# Reading a minibinder's interface with a tetracycline repressor-like protein

The target is a tetracycline repressor-like C-terminal domain-containing protein from Alphaproteobacteria.

Target sequence: MLTETRGRRLVLSELAARIGISQSYAHRFFATKADLVRELAARWFKQIETESAKIAALDLSAGDRLERWVLTLLSLKRDRYDADPEVFDAYLELAADHMDIVANHAAKLTRDLTAILSDIVPPGDLETTVAIVEDATMLFRVPFNISRFRHRATNTRAKAVVQLLLAGVAAQPAIEEPSPSRAG

Starting binder sequence: MDIEDFLMKIANRFPDNPETRRLKRLIRRSGKIEDELRENPDDDELFDELEETYSRILDIIDRLEA

Predicted complex (target, then binder):
């Protein structure tokens, strides 16, 4: 019986022994399918990750980079949905079953957002501000929302949210936290 | 999610042409090999065939997306 545990290899070893097959054959079957899933996810995420890193590295103000980062990535995801909603939704289902792959992808995007915000947010406030910006833009960044709330996950709304966030960051003189009321 | 079902959803987004039809045949073949492996889990030749079939599937997807 294959169950989720710490050290999945130990559980697989016990299962293989119980049903009388070698652990190497059981491991190979699982690894073959996992490799395929990893290759499909890499292809799906690559365009988004490439654009994210490119935008974060542009020689532009942090405000301009943040706006481009949110709007361009939203447009890419909306274009993917418009081109093929069934494939878009299939990748959502795949992601739900492979959260380690999704977490690695999300970490790359958070790295790029952090790089953008580091130019206008003091180091002591940076982690909190990144979290606030991620939460405030979630409707426009998380693929589930783009699929399920398409009429709300629009470029017009995303731009408005980004502009309010930037205005809030610029208006924080003494606290140096971009939106303390949003964090609290 | 069943990998065969997922791959078929990907294949269905491509226009109906000879290469897309070959892709769908390979996807169905991969499902049959997987079923045979459940009956014969020690069969190295079936594992080799499954890996090759997945590699061919990915190659065709790459060409169709180009």
């Amino acid at each position: 019986m294959l169950t989720e545990t710490r050290g999945r290899r130990l559980v697989l070893s016990e299962l293989a022994a119980r049903i009388g097959i070698s652990q190497s054959y059981a491991h190979r079957f699982f690894a073959t399918k996992a490799d395929l899933v990893r290759e499909l996810a890499a292809r799906w995420f690559k365009q988004i990750e490439t654009e994210s890193a490119k935008i974060a590295a542009l020689d532009l103000s942090a405000g301009d980079r943040l706006e481009r980062w949110v709007l361009t990535l939203l447009s890419l995801k909306r274009d993917r949905y418009d081109a093929d909603p069934e494939v878009f939704d299939a990748y959502l289902e795949l992601a739900a079953d492979h959260m380690d792959i999704v977490a690695n992808h999300a970490a790359k995007l958070t790295r790029d957002l952090t790089a953008i915000l580091s130019d206008i947010v003091p180091p002591g406030d940076l982690e909190t501000t990144v979290a606030i910006v991620e939460d405030a833009t979630m409707l426009f960044r998380v693929p589930f929302n783009i699929s399920r709330f398409r009429h709300r996950a629009t470029n017009t709304r995303a731009k408005a949210v980004v502009q309010l966030l930037l205005a809030g960051v610029a208006a924080q003189p003494a606290i140096e936290e971009p939106s303390p009321s949003r964090a609290g | 999610m069943d990998i065969e079902d997922f791959l078929m959803k990907i294949a269905n987004r491509f226009p109906d042409n000879p290469e897309t039809r070959r892709l769908k045949r390979l996807i169905r073949r991969s499902g049959k090999i997987e079923d045979e492996l459940r009956e014969n889990p020690d069969d190295d030749e079936l594992f080799d065939e499954l890996e090759e079939t997945y590699s061919r599937i990915l190659d065709i997807i790459d060409r169709l997306e180009a």

All structures and binding effects described here are computed, not measured.

## The binder's hydrophobic face

The first candidate has methionine in place of Leu37 and valine in place of Tyr54. Leu37, on binder helix 2, rests against target Phe29, while Tyr54, on helix 3, covers target Thr32 and Leu36. Does the pair raise predicted binding?

It doesn't; it lowers it sharply, and the starting design remains the incumbent, the best so far. No reliable bound structure emerges. Valine may be too small to fill the tyrosine's space, but either replacement could be responsible.

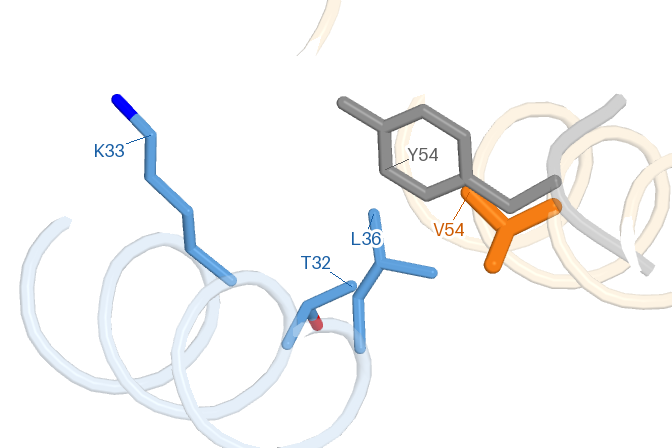
Valine in place of Tyr54 near target Thr32, Lys33 and Leu36, with the old side chain gray, the new one orange and target residues blue. In every panel, a dashed line is a polar contact in that particular model; the text goes by what most predictions agree on, which may be fewer bonds.

Next come leucine in place of Ile10, which touches target Tyr91 from helix 1, and serine in place of Asp43, a loop residue without lasting target contact. What do they do to binding?

They strengthen predicted binding, and both carry forward. Leu10 reaches target Val87 as well as Tyr91, while Ser43 stays off the interface. Leucine may fit this hydrophobic patch better and generally favors helices, though its effect cannot be separated from the serine's.

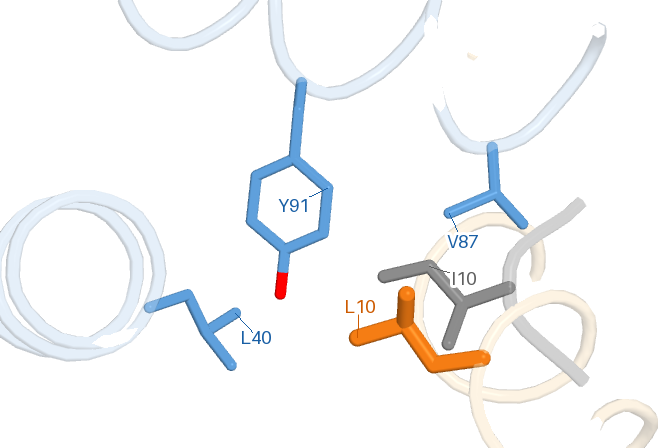
Leucine in place of Ile10, with target Leu40, Val87 and Tyr91.

Phe6, on helix 1, nestles among target Leu40, Ala90, Tyr91 and Leu94. Should threonine in place of Phe6 be considered a gain-of-binding replacement?

No, it brings a large predicted loss and is dropped. The binder can no longer be placed with confidence. A small, polar threonine probably cannot fill the hydrophobic space that the ring occupies.

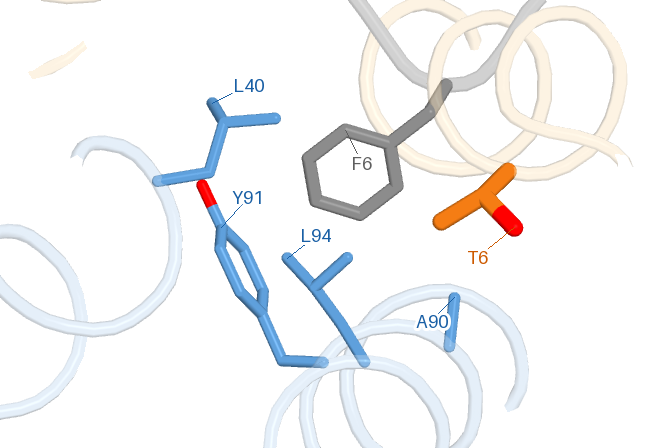
Threonine in place of Phe6, amid target Leu40, Ala90, Tyr91 and Leu94.

## Along binder helix 3

This candidate has methionine in place of Tyr54, which lies on target Thr32 and Leu36, and glutamate in place of Asp62, which forms a salt bridge with target Arg43. Does it lose affinity?

Yes, much predicted affinity is lost, and the incumbent stays. There is no dependable complex to inspect. Both valine and methionine at position 54 accompany large losses, hinting that the ring matters, but neither is tested alone.

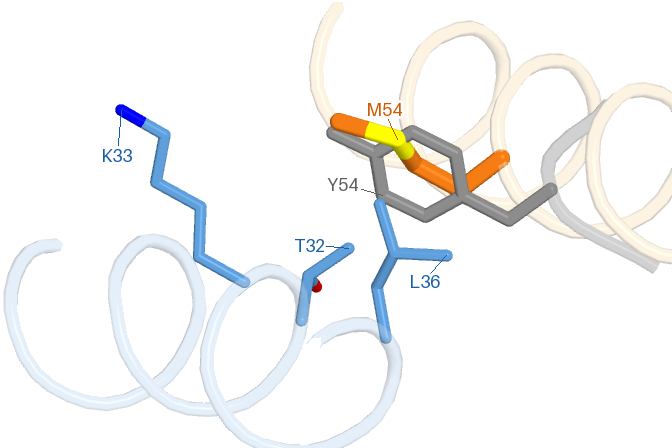
Methionine in place of Tyr54, beside target Thr32, Lys33 and Leu36.

Binder Glu51 makes a salt bridge with target Arg28 and a hydrogen bond to target Thr32. Might a candidate with aspartate in place of Glu51 bind more poorly?

Yes, poorer binding is expected, so glutamate stays. Asp51 loses the salt bridge and only grazes Thr32. With the charge unchanged, the shorter reach is the likely cause.

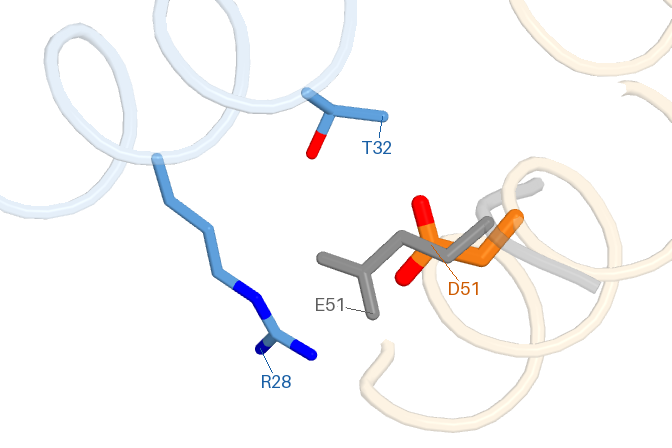
Aspartate in place of Glu51, with target Arg28 and Thr32.

Aspartate in place of Glu51 now comes with glutamine in place of Leu58, whose side chain sits among target Leu36, Glu39, Leu40 and Arg43. Does this combination raise binding?

It doesn't; predicted binding falls steeply, and neither replacement is kept. The bound arrangement becomes uncertain. Since Asp51 alone costs less, Gln58 appears to add damage, plausibly by pressing a polar amide against two target leucines.

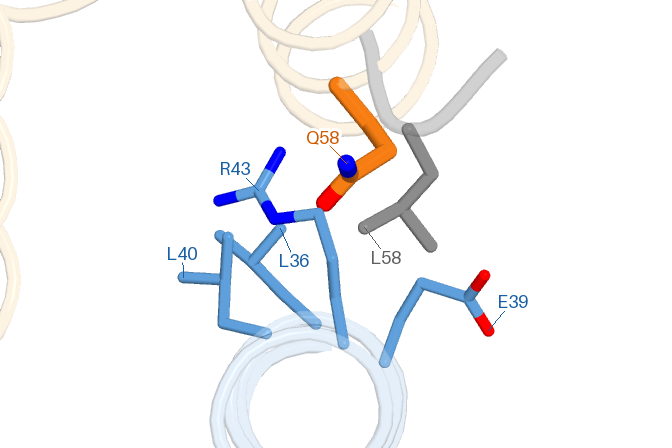
Glutamine in place of Leu58, among target Leu36, Glu39, Leu40 and Arg43.

## Around target Tyr25, Arg28 and Phe29

Glu34, on binder helix 2, leans on target Phe29. What does phenylalanine in place of Glu34 do to binding?

It greatly weakens predicted binding and is discarded. Yet Phe34 touches target Phe29 and Lys33, binder Ile3 reaches target Val37, and binder Arg13 gains a salt bridge with target Asp84. These contacts do not explain the loss, although an acid may suit the neighborhood of Lys33 better.

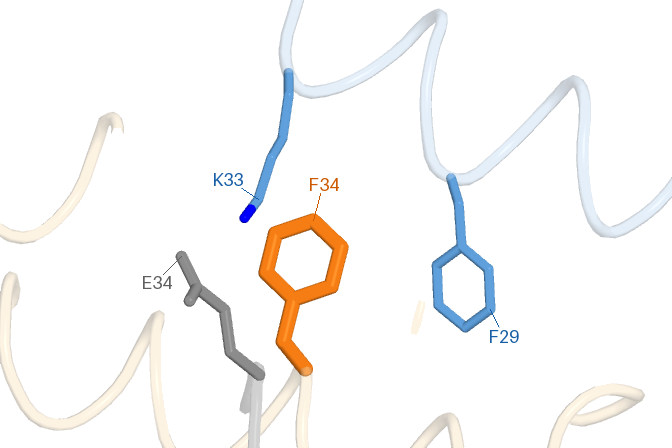
Phenylalanine in place of Glu34, beside target Phe29 and Lys33.

In the incumbent, Leu37 meets target Tyr25, and loop residue Asp42 brushes target Ser24. Should a candidate with phenylalanine in place of Leu37 and glutamate in place of Asp42 count as a gain-of-binding variant?

No, it is predicted to bind far worse, and the incumbent stands. No trustworthy placement is found. Both new side chains are larger, so crowding is possible at either position.

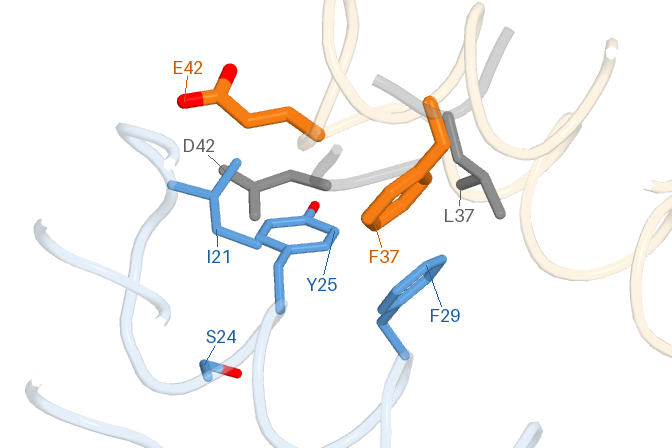
Phenylalanine in place of Leu37 and glutamate in place of Asp42, near target Ile21, Ser24, Tyr25 and Phe29.

The next candidate has lysine in place of Glu51, the helix 3 partner of target Arg28 and Thr32. Does it lose affinity?

No, it gains predicted affinity and becomes the incumbent. Lys51 lies against Thr32, and binder Leu37 picks up target Phe29. The gain comes even though the lysine's positive charge sits near Arg28 and binder Asp48 also loses its salt bridge to that arginine. Lysine and glutamate both outperform aspartate, suggesting that reaching Thr32 matters more than pairing charges.

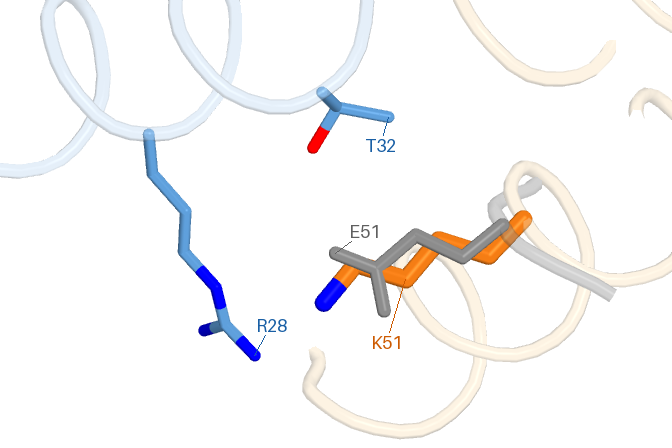
Lysine in place of Glu51, with target Arg28 and Thr32.

## Binder helix 1 and the loop after helix 2

Lys9, on binder helix 1, makes only glancing contact with target Val87 and Ala90. Might isoleucine in place of Lys9 be expected to make binding poorer?

No; predicted binding is similar, and the incumbent is retained. Ile9 settles against target Glu86, Val87 and Ala90, but the added contact brings no clear benefit.

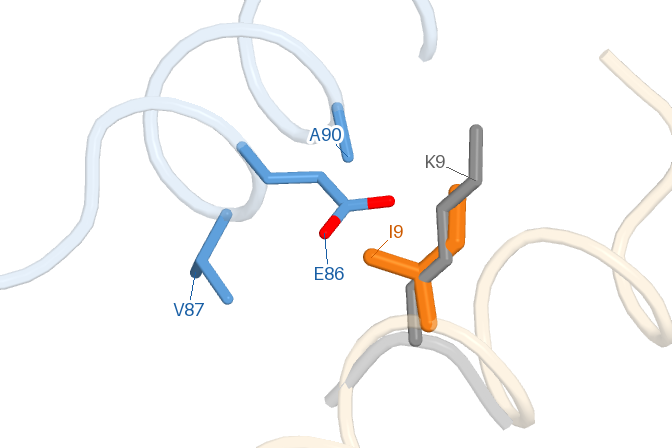
Isoleucine in place of Lys9, against target Glu86, Val87 and Ala90.

Another candidate carries tryptophan in place of Arg38, which skims target Ile19 from helix 2, and leucine in place of Asp42, which now rests on target Tyr25. Do these raise binding?

They don't; they lower predicted binding substantially and are dropped. Trp38 reaches target Arg9 and Leu15, Leu42 meets target Ile21 instead of Tyr25, and binder Lys51 is no longer close to target Arg28. The new hydrophobic contacts may pull this end of the binder out of position, with neither replacement singled out.

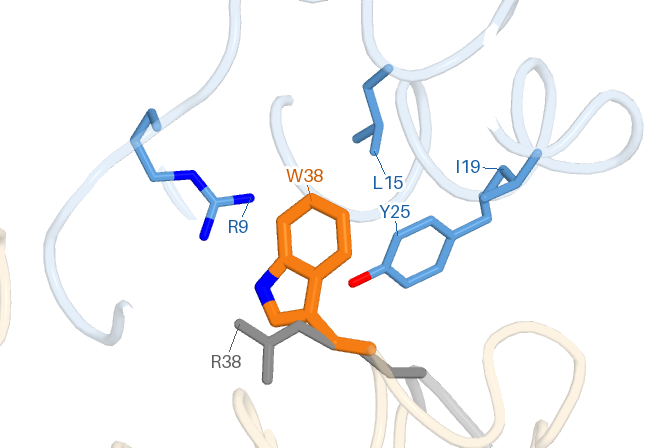
Tryptophan in place of Arg38, with target Arg9, Leu15, Ile19 and Tyr25.

Binder Leu10 currently touches target Val87, and Asp42 touches target Tyr25. What do isoleucine in place of Leu10 and methionine in place of Asp42 do to binding?

They weaken predicted binding severely, leaving the incumbent unchanged. Ile10 returns to target Tyr91, and Met42 finds no stable partner. Every candidate that replaces Asp42 fares badly, so aspartate may support the loop's shape, but each also carries a second replacement.

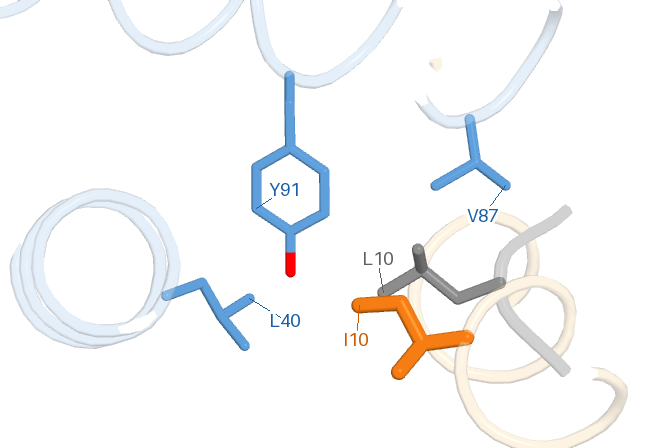
Isoleucine in place of Leu10, with target Leu40, Val87 and Tyr91.

## The faces of binder helices 1 and 3

Phe47, on helix 3, fits against target Tyr25, Arg28 and Phe29. Should aspartate in place of Phe47 be considered a gain-of-binding replacement?

No, it loses predicted binding and is not kept. Asp47 trades those contacts for a hydrogen bond to target Thr32. Binder Lys51 also moves away from Arg28, and binder Asp62 loses its packing against target Arg43. The hydrogen bond seemingly cannot repay the lost aromatic packing.

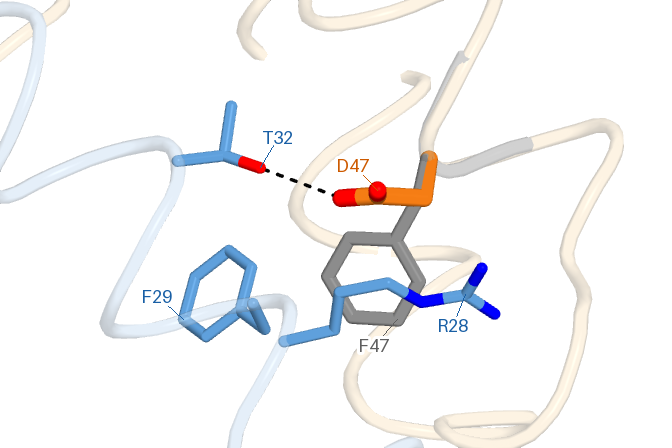
Aspartate in place of Phe47 near target Arg28, Phe29 and Thr32, with the old binder laid onto the new pose.

Isoleucine in place of Lys9 returns, together with serine in place of Arg13. On helix 1, Lys9 grazes target Val87 and Ala90, while Arg13 lies against Val87. Does this candidate lose affinity?

No, it gains predicted affinity, and both replacements carry forward. Ile9 again contacts target Glu86, Val87 and Ala90, while Ser13 only brushes target Asp84 and Val87. Elsewhere, binder Leu37 shifts from target Phe29 to Tyr25, and binder Lys51 no longer sits near target Arg28. Because Ile9 alone is neutral, the gain seems to need Ser13, by itself or with Ile9. Perhaps a smaller neighbor lets the isoleucine settle better.

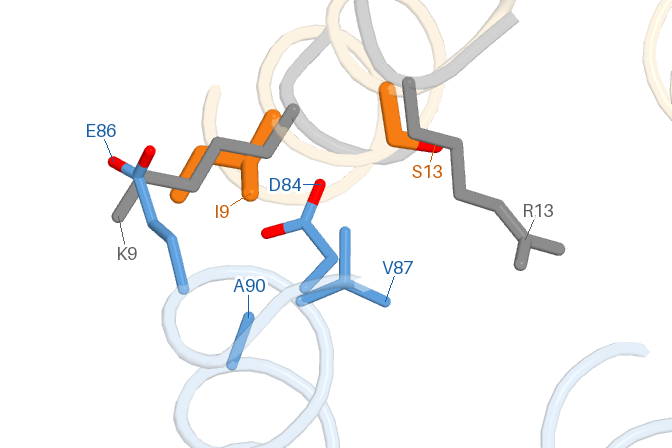
Isoleucine in place of Lys9 and serine in place of Arg13, with target Asp84, Glu86, Val87 and Ala90.

Now consider alanine in place of Phe47, the ring that meets target Tyr25, Arg28 and Phe29. Might this candidate bind more poorly?

Yes, poorer binding is expected, and phenylalanine stays. Ala47 keeps only the Arg28 contact, and binder Asp62 again loses packing against target Arg43. Since neutral alanine and charged aspartate both fall short, the missing ring is the likely common cause.

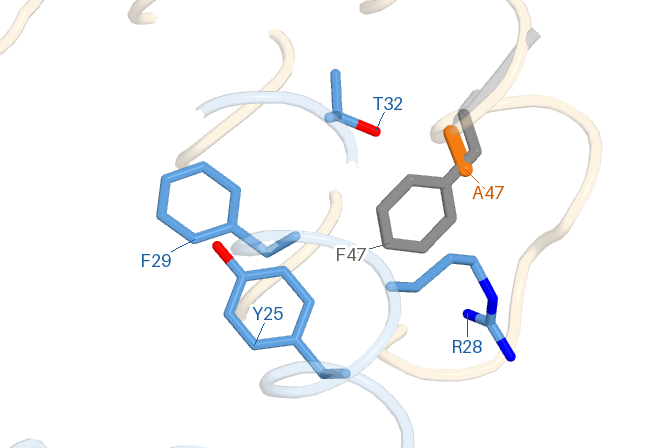
Alanine in place of Phe47, with target Tyr25, Arg28, Phe29 and Thr32.

Ile61, late in helix 3, lightly contacts target Leu40. Does phenylalanine in place of Ile61 raise binding?

It doesn't; it lowers predicted binding and is set aside. Phe61 merely skims target Arg43, while binder Asp62 stops packing against that arginine. The ring may disturb its neighbor without finding a pocket of its own.

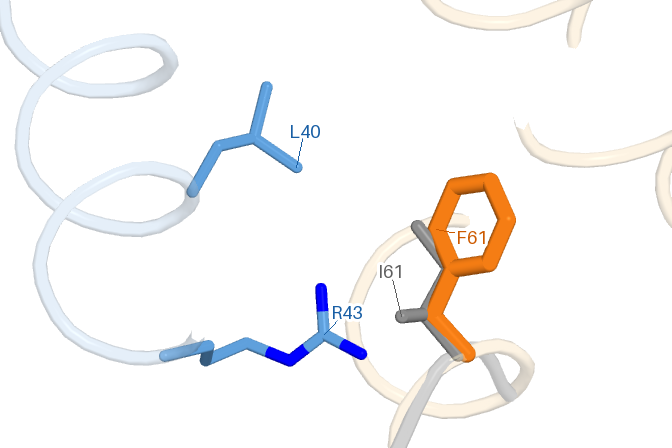
Phenylalanine in place of Ile61, near target Leu40 and Arg43.

Binder Met1 touches target Ala90 and Glu93 from the start of the chain, and Ile9 covers target Glu86, Val87 and Ala90. What do alanine in place of Met1 and phenylalanine in place of Ile9 do to binding?

They greatly weaken predicted binding, so the incumbent holds. Ala1 only grazes target Lys33, while Phe9 keeps the isoleucine's partners. Binder Ile3 gains target Val37, and hydrogen bonds appear from the binder's Leu58 backbone to target Arg43 and from binder Glu65 to target Tyr91. Lost methionine packing or added bulk at position 9 could be shifting the binder unfavorably.

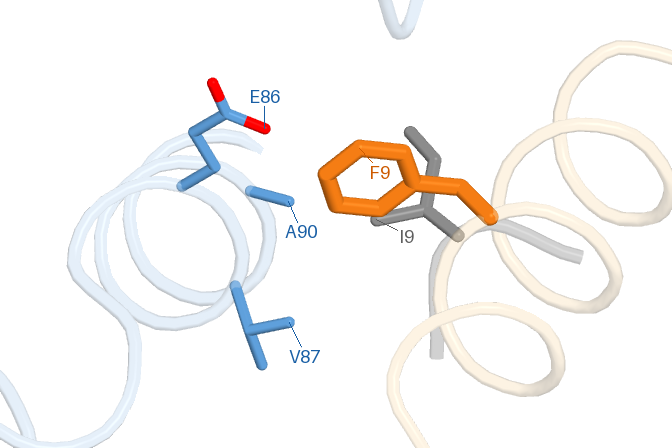
Phenylalanine in place of Ile9, against target Glu86, Val87 and Ala90.

## The whole interface

The best design overall is: MDIEDFLMILANSFPDNPETRRLKRLIRRSGKIEDELRENPDSDELFDELKETYSRILDIIDRLEA

It carries Ile9, Leu10, Ser13, Ser43 and Lys51. It is predicted to bind far better than the starting design, and its interface is modelled with confidence.

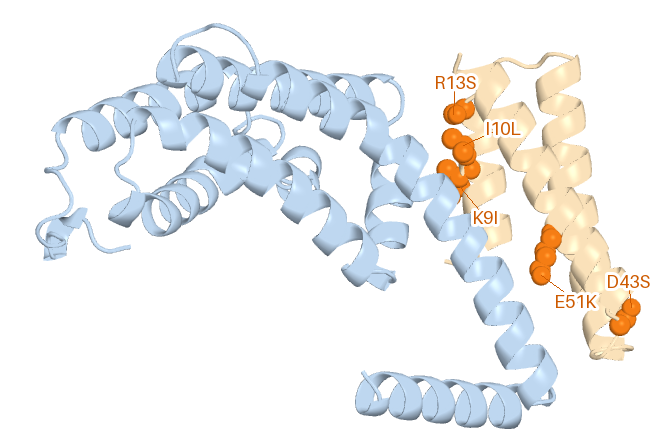
The final complex, with the target pale blue, the binder pale orange and side chains that differ from the start as orange spheres.

The predictions favor aromatic rings at two binder positions: Phe6, against target Leu40, Ala90, Tyr91 and Leu94, and Phe47, against target Tyr25, Arg28 and Phe29. Between these patches, they favor a nonpolar Leu58 and probably a bulky Tyr54 over target Leu36, although that evidence comes from paired replacements. Near target Val87, the favored combination is aliphatic Ile9 and Leu10 with a small Ser13. Binder position 51 appears to need a side chain long enough to reach target Thr32, and it need not be acidic.

The predictions disfavor shrinking either phenylalanine or adding rings at binder positions 34 and 61. Less certainly, they favor leaving binder Met1, Leu37, Arg38, Asp42 and Asp62 alone. Extra contacts are a poor guide here, and the favored designs preserve the existing hydrophobic packing while adjusting the side chains around it.